User: The target is a DUF1840 domain-containing protein from Vibrionaceae, and the binder is an antibody Fv. How does the starting design sit on it?

Target: MLITFHSKGSNDITMFGDIAQQLIHMMGFCETVPGAIREEDIAQALKNLKDDINKAKQENKQSGITADSTIEPNPLDADLDDDEFEPEISLSVRAMPLITLLESAVNEKSYVMWE

Starting design: VH: EVQLVESGGGLVQPGGSLRLSCAASGFTFSDNAMNWVRQAPGKGLEWVGEIKTKFSSYTTHYAESVKGRFTISRDDSKNSLYLQMNSLKTEDTAVYYCARERYVYVSPYGDTAYLDPWGQGTTVTVSS VL: DIVMTQTPLSLSVTPGQPASISCKSSQSLVFKQGLTLLNWVLQKPGQSPQRLIYEGSKRFSGVPDRFSGSGSGTDFTLKISRVEAEDVGVYYCMQILEGYTFGQGTKLEIK

In silico complex, binder last:
Amino acid sequence: MLITFHSKGSNDITMFGDIAQQLIHMMGFCETVPGAIREEDIAQALKNLKDDINKAKQENKQSGITADSTIEPNPLDADLDDDEFEPEISLSVRAMPLITLLESAVNEKSYVMWE
Amino acid sequence: EVQLVESGGGLVQPGGSLRLSCAASGFTFSDNAMNWVRQAPGKGLEWVGEIKTKFSSYTTHYAESVKGRFTISRDDSKNSLYLQMNSLKTEDTAVYYCARERYVYVSPYGDTAYLDPWGQGTTVTVSS
Amino acid sequence: DIVMTQTPLSLSVTPGQPASISCKSSQSLVFKQGLTLLNWVLQKPGQSPQRLIYEGSKRFSGVPDRFSGSGSGTDFTLKISRVEAEDVGVYYCMQILEGYTFGQGTKLEIK
């Protein structure tokens, strides 16, 4: 099922529910749908999400350093060419638009909601 | 390699019950929403329902044609998906596929989804 | 419920000739920010279904460029510019806005 994140002053972000609820979990909030984060809690949610994404990047970097310089998949590359496995969309790449929405919500002093 | 293998199909009388299983391997089963899709003889594909992951509290959704009669469940410790079919009707006769739900990042503002892979299917025949 | 209607239900095509399959939905499949929630799926004889096109027009990896998808809103088209023997099968359009609903399928055969 589709989940849409909404904040005043930002375009809506639509994700399929399991990805969306996983990211909500990383922000430190209940994965219930619908839901919201109050204005005063957005900065903490943003910090939690960034911390969890950075932790995931460090774990991938450690495990991937012996392989090569492969970095997070470019979202545009995920739909084009694939010789071996089609790489799964990374949670950290999918999180970037949500991080931008949260940063805007902090600046606009707005709540964030999803449905 | 990613594989899905259905089992549990057979012949059953109208009003009967049957439980299908889908064994998953080659991926982290607990991270993926799972679906059942069926295909009646000589007919097209019909979505039966889905079960979400633990992050969505294992929420289920069903097609209207099966709602109240079919129950989808999963056991993440056994990498297994199940379909409990009760009050079976002759129109439930079909090959039943399990399928893994995957997502494609389209833009910052939206994703799409698709089913891949599909299992080989298991046949259910409901007849007097 | 969203109803998906395919035409034709059967095609018989000479190798090397084009094929075109229409799919109509009972309601718009264009969601917020222009996201098109329509896929195409191919079921070859004796096989399980496989992915072909996503978001109305985008090919999955490994799908030949002779396959193209187009359309928006409620009207969608799958085209094969030059049909080959390996293209035989049943083609389904599929909406993903509310659950999944398939069209009736279009059987493509070689004459």
């Amino acid at each position: 099922m589709l989940i849409t994140f909404h904040s005043k002053g930002s375009n809506d972000i639509t994700m399929f529910g399991d990805i969306a609820q996983q990211l909500i979990h990383m922000m430190g909030f209940c994965e219930t749908v619908p839901g919201a984060i109050r204005e005063e809690d957005i900065a903490q949610a943003l910090k939690n999400l960034k911390d969890d994404i950075n932790k995931a990047k460090q774990e991938n970097k450690q495990s991937g350093i012996t392989a090569d310089s492969t970095i997070e998949p470019n979202p545009l590359d995920a739909d084009l060419d694939d010789d071996e496995f089609e790489p799964e969309i990374s949670l950290s790449v999918r999180a970037m638009p949500l991080i931008t929405l949260l940063e805007s919500a902090v600046n606009e002093k707005s709540y964030v909601m999803w449905e | 390699e990613v594989q899905l293998v259905e089992s549990g199909g057979g012949l059953v009388q109208p009003g009967g019950s049957l439980r299908l299983s889908c064994a998953a391997s080659g991926f982290t089963f607990s991270d993926n929403a799972m679906n059942w899709v069926r295909q009646a003889p000589g007919k097209g594909l019909e979505w039966v329902g889905e079960i979400k992951t633990k992050f969505s509290s294992y929420t289920t959704h069903y097609a209207e044609s099966v709602k109240g009669r079919f129950t989808i469940s999963r056991d993440d410790s056994k990498n297994s998906l199940y379909l409990q079919m009760n009050s079976l009707k002759t129109e439930d006769t079909a090959v039943y596929y399990c399928a893994r739900e995957r997502y494609v990042y389209v833009s910052p503002y939206g994703d799409t989804a698709y089913l891949d892979p599909w299992g080989q299917g298991t046949t259910v025949t409901v007849s007097s | 419920d969203i109803v998906m209607t395919q035409t034709p239900l059967s095609l018989s095509v000479t190798p090397g000739q084009p094929a075109s399959i229409s799919c109509k939905s009972s309601q718009s499949l264009v969601f917020k920010q222009g996201l098109t929630l329509l896929n195409w799926v191919l079921q070859k004889p004796g096989q399980s279904p496989q992915r072909l096109i996503y978001e109305g027009s985008k090919r999955f990896s490994g799908v030949p460029d002779r396959f193209s998808g187009s359309g928006s809103g409620t009207d969608f088209t799958l085209k094969i510019s030059r049909v080959e023997a390996e293209d035989v099968g049943v083609y389904y359009c599929m909406q993903i806005l509310e659950g999944y609903t398939f069209g009736q399928g279009t059987k493509l055969e070689i004459k």

Reply: All structures and binding outcomes here are computed, not measured. Numbering runs sequentially along each chain.

Heavy CDR-H3 follows a target strand, where heavy Y109 and D111 form backbone hydrogen bonds with target T14. Heavy Y103, heavy A113 and light I96 surround target F16. Heavy CDR-H2 meets a helix, with heavy T53 and S56 hydrogen bonding to target D18, while light CDR-L1 covers target L2, T4 and D12. Each trial is compared with the parent, the best design so far.

User: What does light F31->S do?

Reply: It is strongly disfavored by the calculation. The parent's ring rests against target L2 and T14, and a small polar serine probably leaves that strand surface uncovered. The variant has no reliable pose to confirm this.

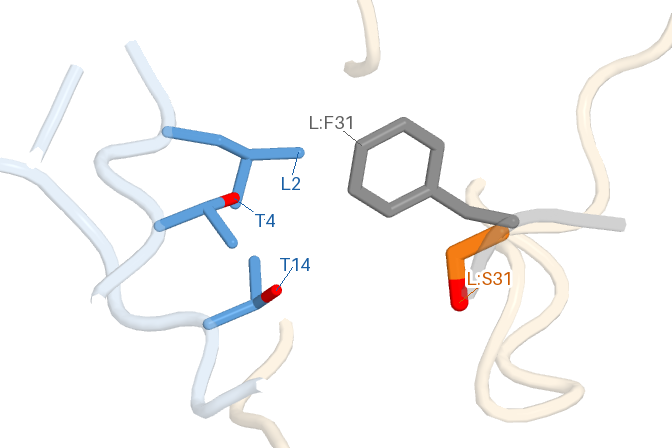
Light F31->S beside target L2, T4 and T14, with the old side chain gray, the new one orange and target residues blue. The close-ups each come from a single predicted structure, whose polar contacts are dashed; the text follows the consensus of the predictions, so the two can differ.

User: And heavy Y109->H?

Reply: It comes out behind in the prediction. Tyrosine lies against target N11 while its backbone pairs with target T14. The variant's placement is uncertain, but the smaller, more polar histidine ring may give that pairing less support.

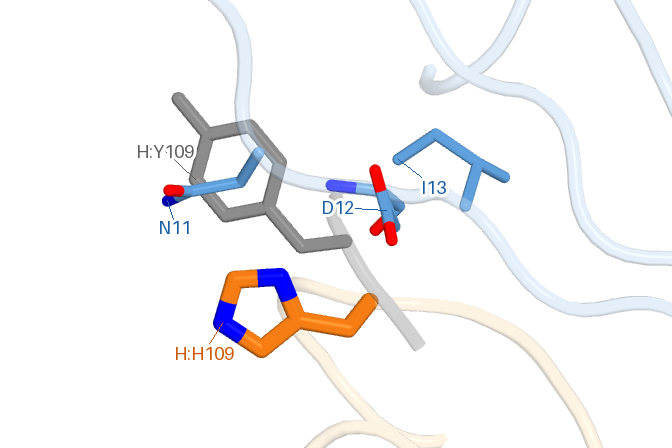
Heavy Y109->H with target N11, D12 and I13.

User: How does heavy F55->N fare?

Reply: It is a far poorer predicted binder. Phenylalanine leans on target Q22 in the helix, and asparagine cannot be placed with confidence. Although glutamine is polar, its methylenes and flat amide may suit a broad ring better than another amide.

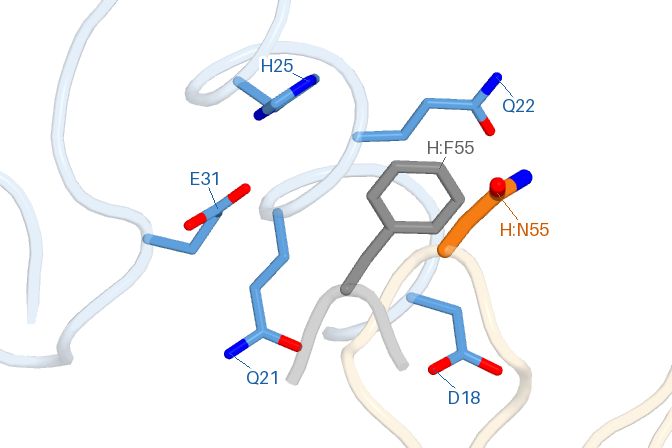
Heavy F55->N near target Q21, Q22 and H25.

User: What about heavy Y109->G?

Reply: This is predicted to be severely damaging. No dependable pose emerges, but glycine removes the side chain that meets target N11. It also adds flexibility, which could make backbone pairing with target T14 more costly.

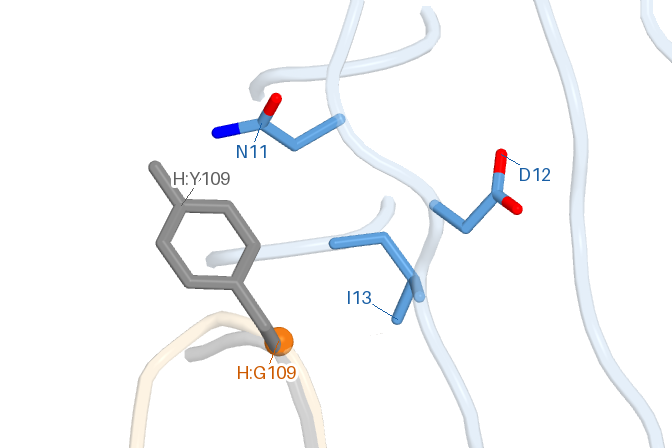
Heavy Y109->G with target N11, D12 and I13.

User: And heavy F55->L?

Reply: It is inferior by the score. Leucine keeps the hydrophobic character of the ring facing target Q22 but loses its flat surface. Its contacts are uncertain, though the milder loss than with asparagine suggests that both hydrophobicity and shape matter.

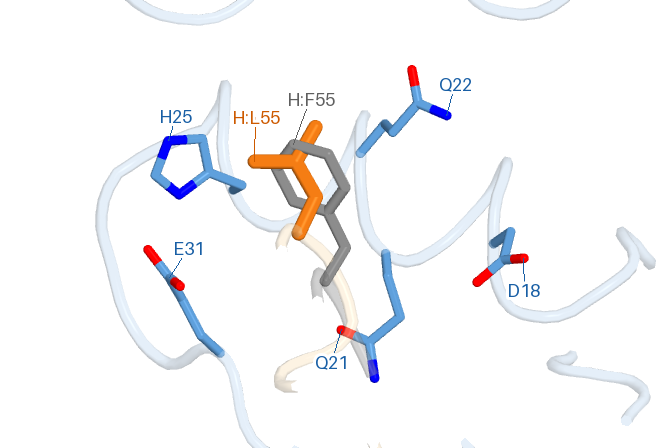
Heavy F55->L near target Q21, Q22 and H25.

User: What happens with light I96->W?

Reply: The calculation strongly disfavors it, so the starting design remains the parent. Isoleucine sits against target F16, where a bulky indole may not fit. Without a trustworthy pose, crowding is only an inference.

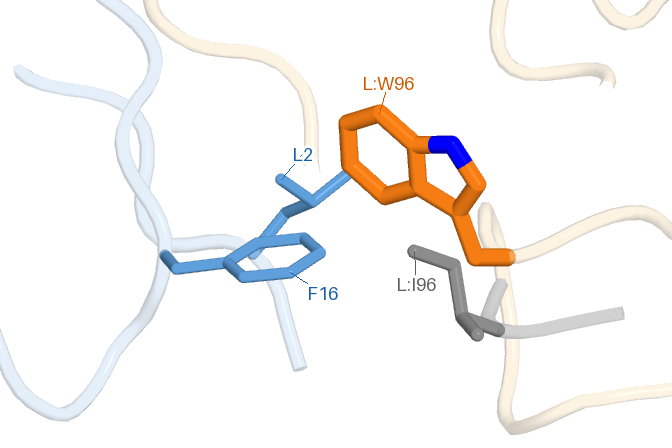
Light I96->W beside target L2 and F16.

User: What does heavy G110->V do?

Reply: It comes out ahead in the prediction and is carried forward. Glycine only grazes target T14 and R94, whereas valine settles against T14. A beta-branched side chain favors an extended backbone, so it may also steady the neighboring strand pairing.

The pose shifts, adding hydrogen bonds from heavy D111 to the backbone of target F16 and from light Q33 to that of target D12. Light K32 loses its salt bridge with target D12, and heavy P108 draws away from target P97.

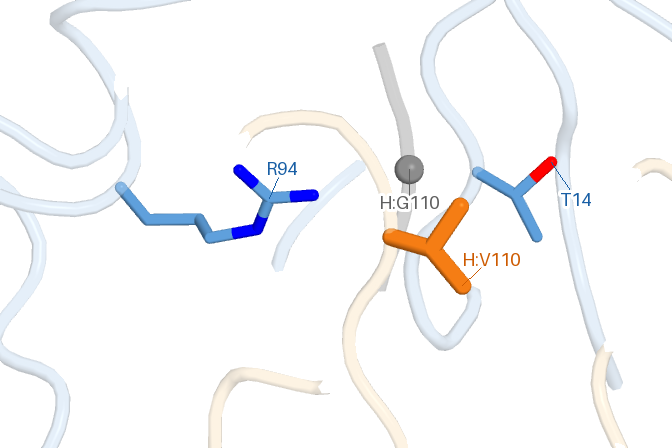
Heavy G110->V with target T14 and R94.

User: How about heavy Y105->L?

Reply: The calculation favors it, making this the new parent. Tyrosine contacts target I89, V93 and R94 and hydrogen bonds to the V93 backbone, while leucine merely brushes I89 and V93.

As the binder shifts, heavy E101 reaches target F16, heavy Y103 trades target I89 for R94, and some other packing is lost. The smaller residue may let the loop settle better, but its own contacts do not explain the gain.

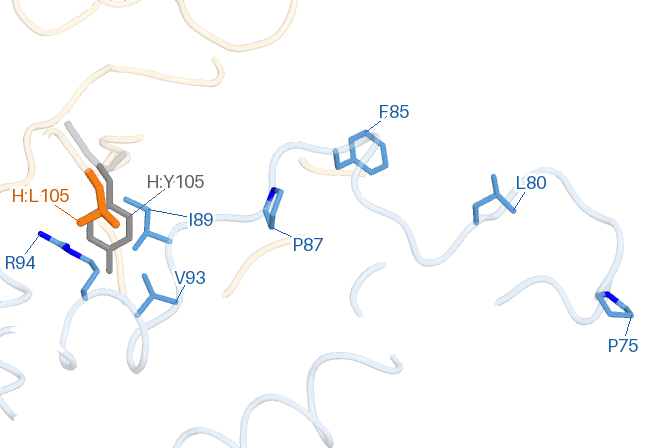
Heavy Y105->L among target residues including I89, V93 and R94.

User: What does light I96->W do in this parent?

Reply: Again it is a far poorer predicted binder. Isoleucine touches target F16, but tryptophan finds no stable partner. The pose moves and light L37 also loses target F16, suggesting that the extra bulk disrupts packing around that ring.

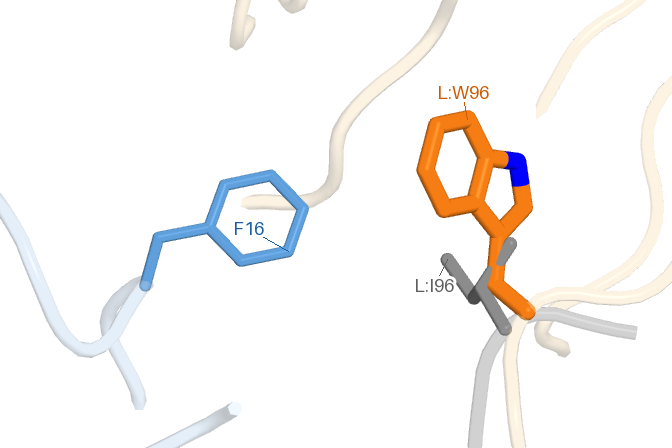
Light I96->W beside target F16.

User: And heavy Y103->F?

Reply: It is disfavored by the calculation. Tyrosine contacts target F16 and R94, whereas phenylalanine keeps only F16 in a shifted pose. The substitution removes just the hydroxyl, so a polar group may be useful here, though no hydrogen bond to the target is evident for it.

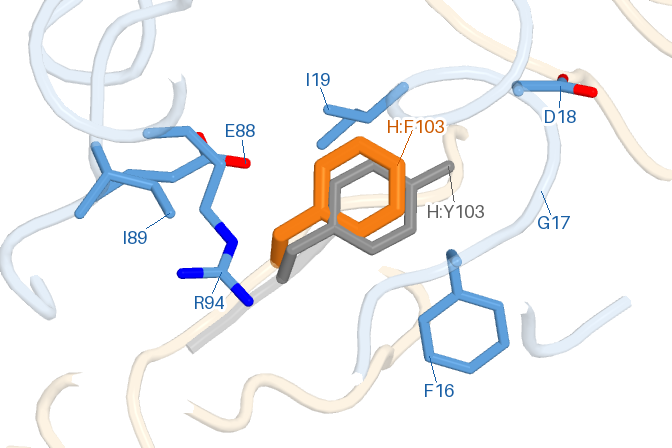
Heavy Y103->F among target residues including F16, I19 and R94.

User: How does heavy S56->R fare?

Reply: It falls far behind in the prediction. Serine hydrogen bonds to target D18 and Q21. Arginine lies against both, forming a salt bridge with D18 and a hydrogen bond with Q21, and heavy K52 gains a salt bridge to target D18 too.

These contacts do not explain the loss. The pose shifts, so accommodating a long, charged side chain may cost more than the new interactions return.

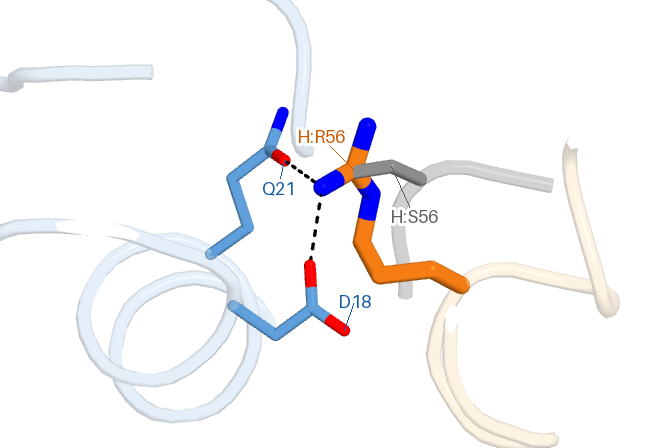
Heavy S56->R with target D18 and Q21.

User: What about light L97->F?

Reply: It is predicted to be tolerated, with no clear gain, so the parent stays. Leucine only skims target L2, and phenylalanine makes no lasting contact. The position appears peripheral.

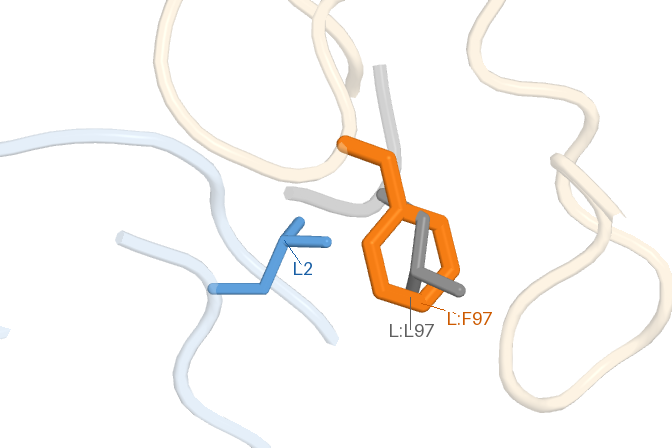
Light L97->F near target L2.

User: And heavy V110->S?

Reply: This variant is inferior by the score. Valine's packing against target T14 dwindles to a glancing touch, the pose shifts, and heavy S56 loses its hydrogen bond to target Q21. With glycine and serine both behind valine, branched nonpolar bulk seems useful here.

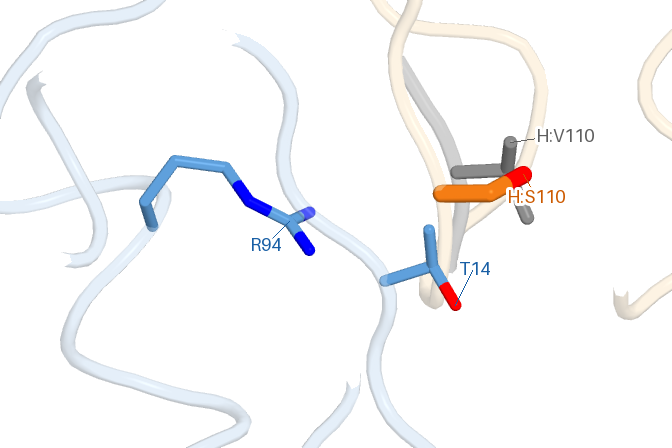
Heavy V110->S with target T14 and R94, the old binder laid onto the new pose.

User: What does light Y100->N do?

Reply: It comes out about level in the prediction and is not kept. Tyrosine has marginal contact with target F16, and asparagine has none that persists. Heavy D111 replaces heavy E101 against target F16, and heavy Y103 reaches target G17, apparently with little net effect.

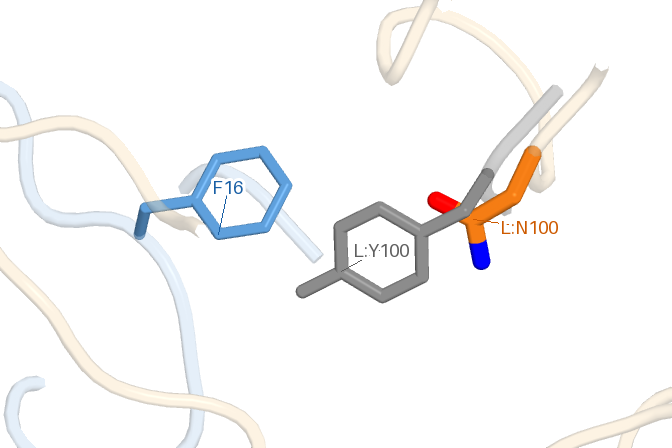
Light Y100->N near target F16.

User: How about heavy P108->I?

Reply: The calculation is essentially indifferent, and proline stays. Either residue scarcely reaches target P97, which may explain why exchanging a rigid ring for a branched chain matters little. Heavy Y103 gains contact with target G17 without evident benefit.

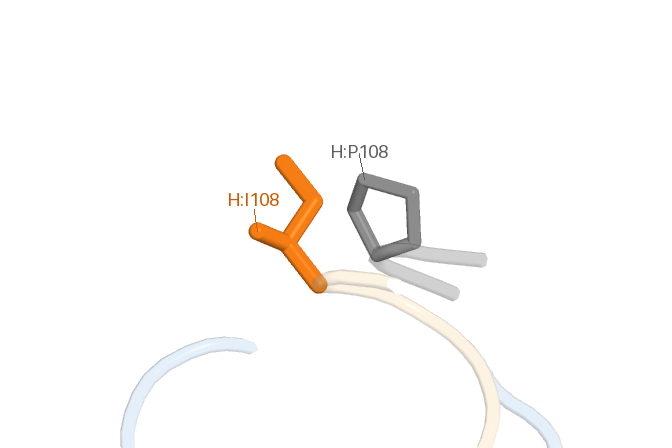
Heavy P108->I, with no target residue close enough to be drawn.

User: What happens with heavy F55->W + heavy Y103->T?

Reply: The pair is predicted to be advantageous, and both are carried forward. In the parent, heavy F55 contacts target Q21, Q22 and H25, and tryptophan keeps the latter two. Heavy T103 retains target F16 but gives up R94, while heavy Y109 gains target P97.

The broader indole may cover the helix better, and threonine offers a hydroxyl on a smaller frame. Neither substitution is tested alone, so neither can take the credit.

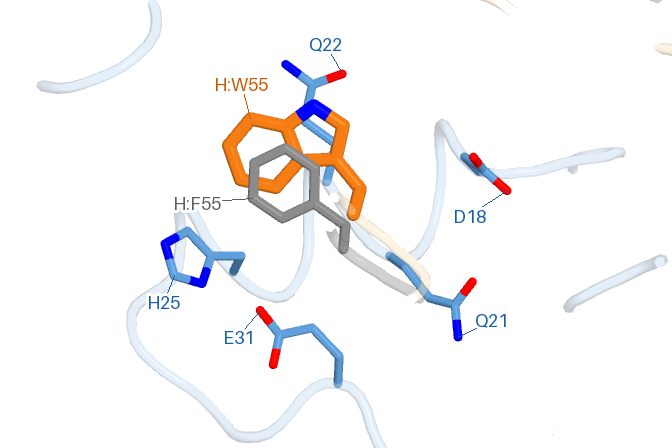
Heavy F55->W near target Q21, Q22 and H25.

User: Which design ranks highest overall?

Reply: The one carrying heavy F55->W + Y103->T + Y105->L + G110->V, with the light chain unchanged. It is a far better predicted binder than the start, and its interface is modelled with confidence.

Final design: VH: EVQLVESGGGLVQPGGSLRLSCAASGFTFSDNAMNWVRQAPGKGLEWVGEIKTKWSSYTTHYAESVKGRFTISRDDSKNSLYLQMNSLKTEDTAVYYCARERTVLVSPYVDTAYLDPWGQGTTVTVSS VL: DIVMTQTPLSLSVTPGQPASISCKSSQSLVFKQGLTLLNWVLQKPGQSPQRLIYEGSKRFSGVPDRFSGSGSGTDFTLKISRVEAEDVGVYYCMQILEGYTFGQGTKLEIK

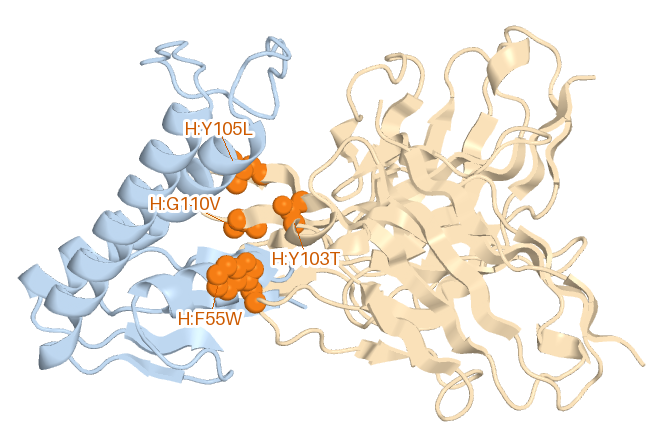
The whole final complex, with the target pale blue, the binder pale orange and side chains that differ from the start as orange spheres.

User: What does this target want from a binder?

Reply: The predictions favor backbone pairing with target T14 through heavy Y109 and D111, with tyrosine's large ring at heavy 109 and a branched nonpolar residue at heavy 110. They favor an aromatic at light 31 over target L2 and T14, and a compact hydrophobic residue at light 96 against target F16.

On the helix, they favor a broad aromatic at heavy 55 against target Q22 and H25, while small hydroxyl residues at heavy 53 and 56 hydrogen bond to target D18. Leucine is preferred to tyrosine at heavy 105, and threonine at heavy 103 is supported only alongside heavy W55.

The calculations argue against shrinking the rings at light 31, heavy 55 or heavy 109, and against tryptophan at light 96, arginine at heavy 56 or phenylalanine at heavy 103. The substitutions tried at the margins, at light 97, light 100 and heavy 108, make little predicted difference.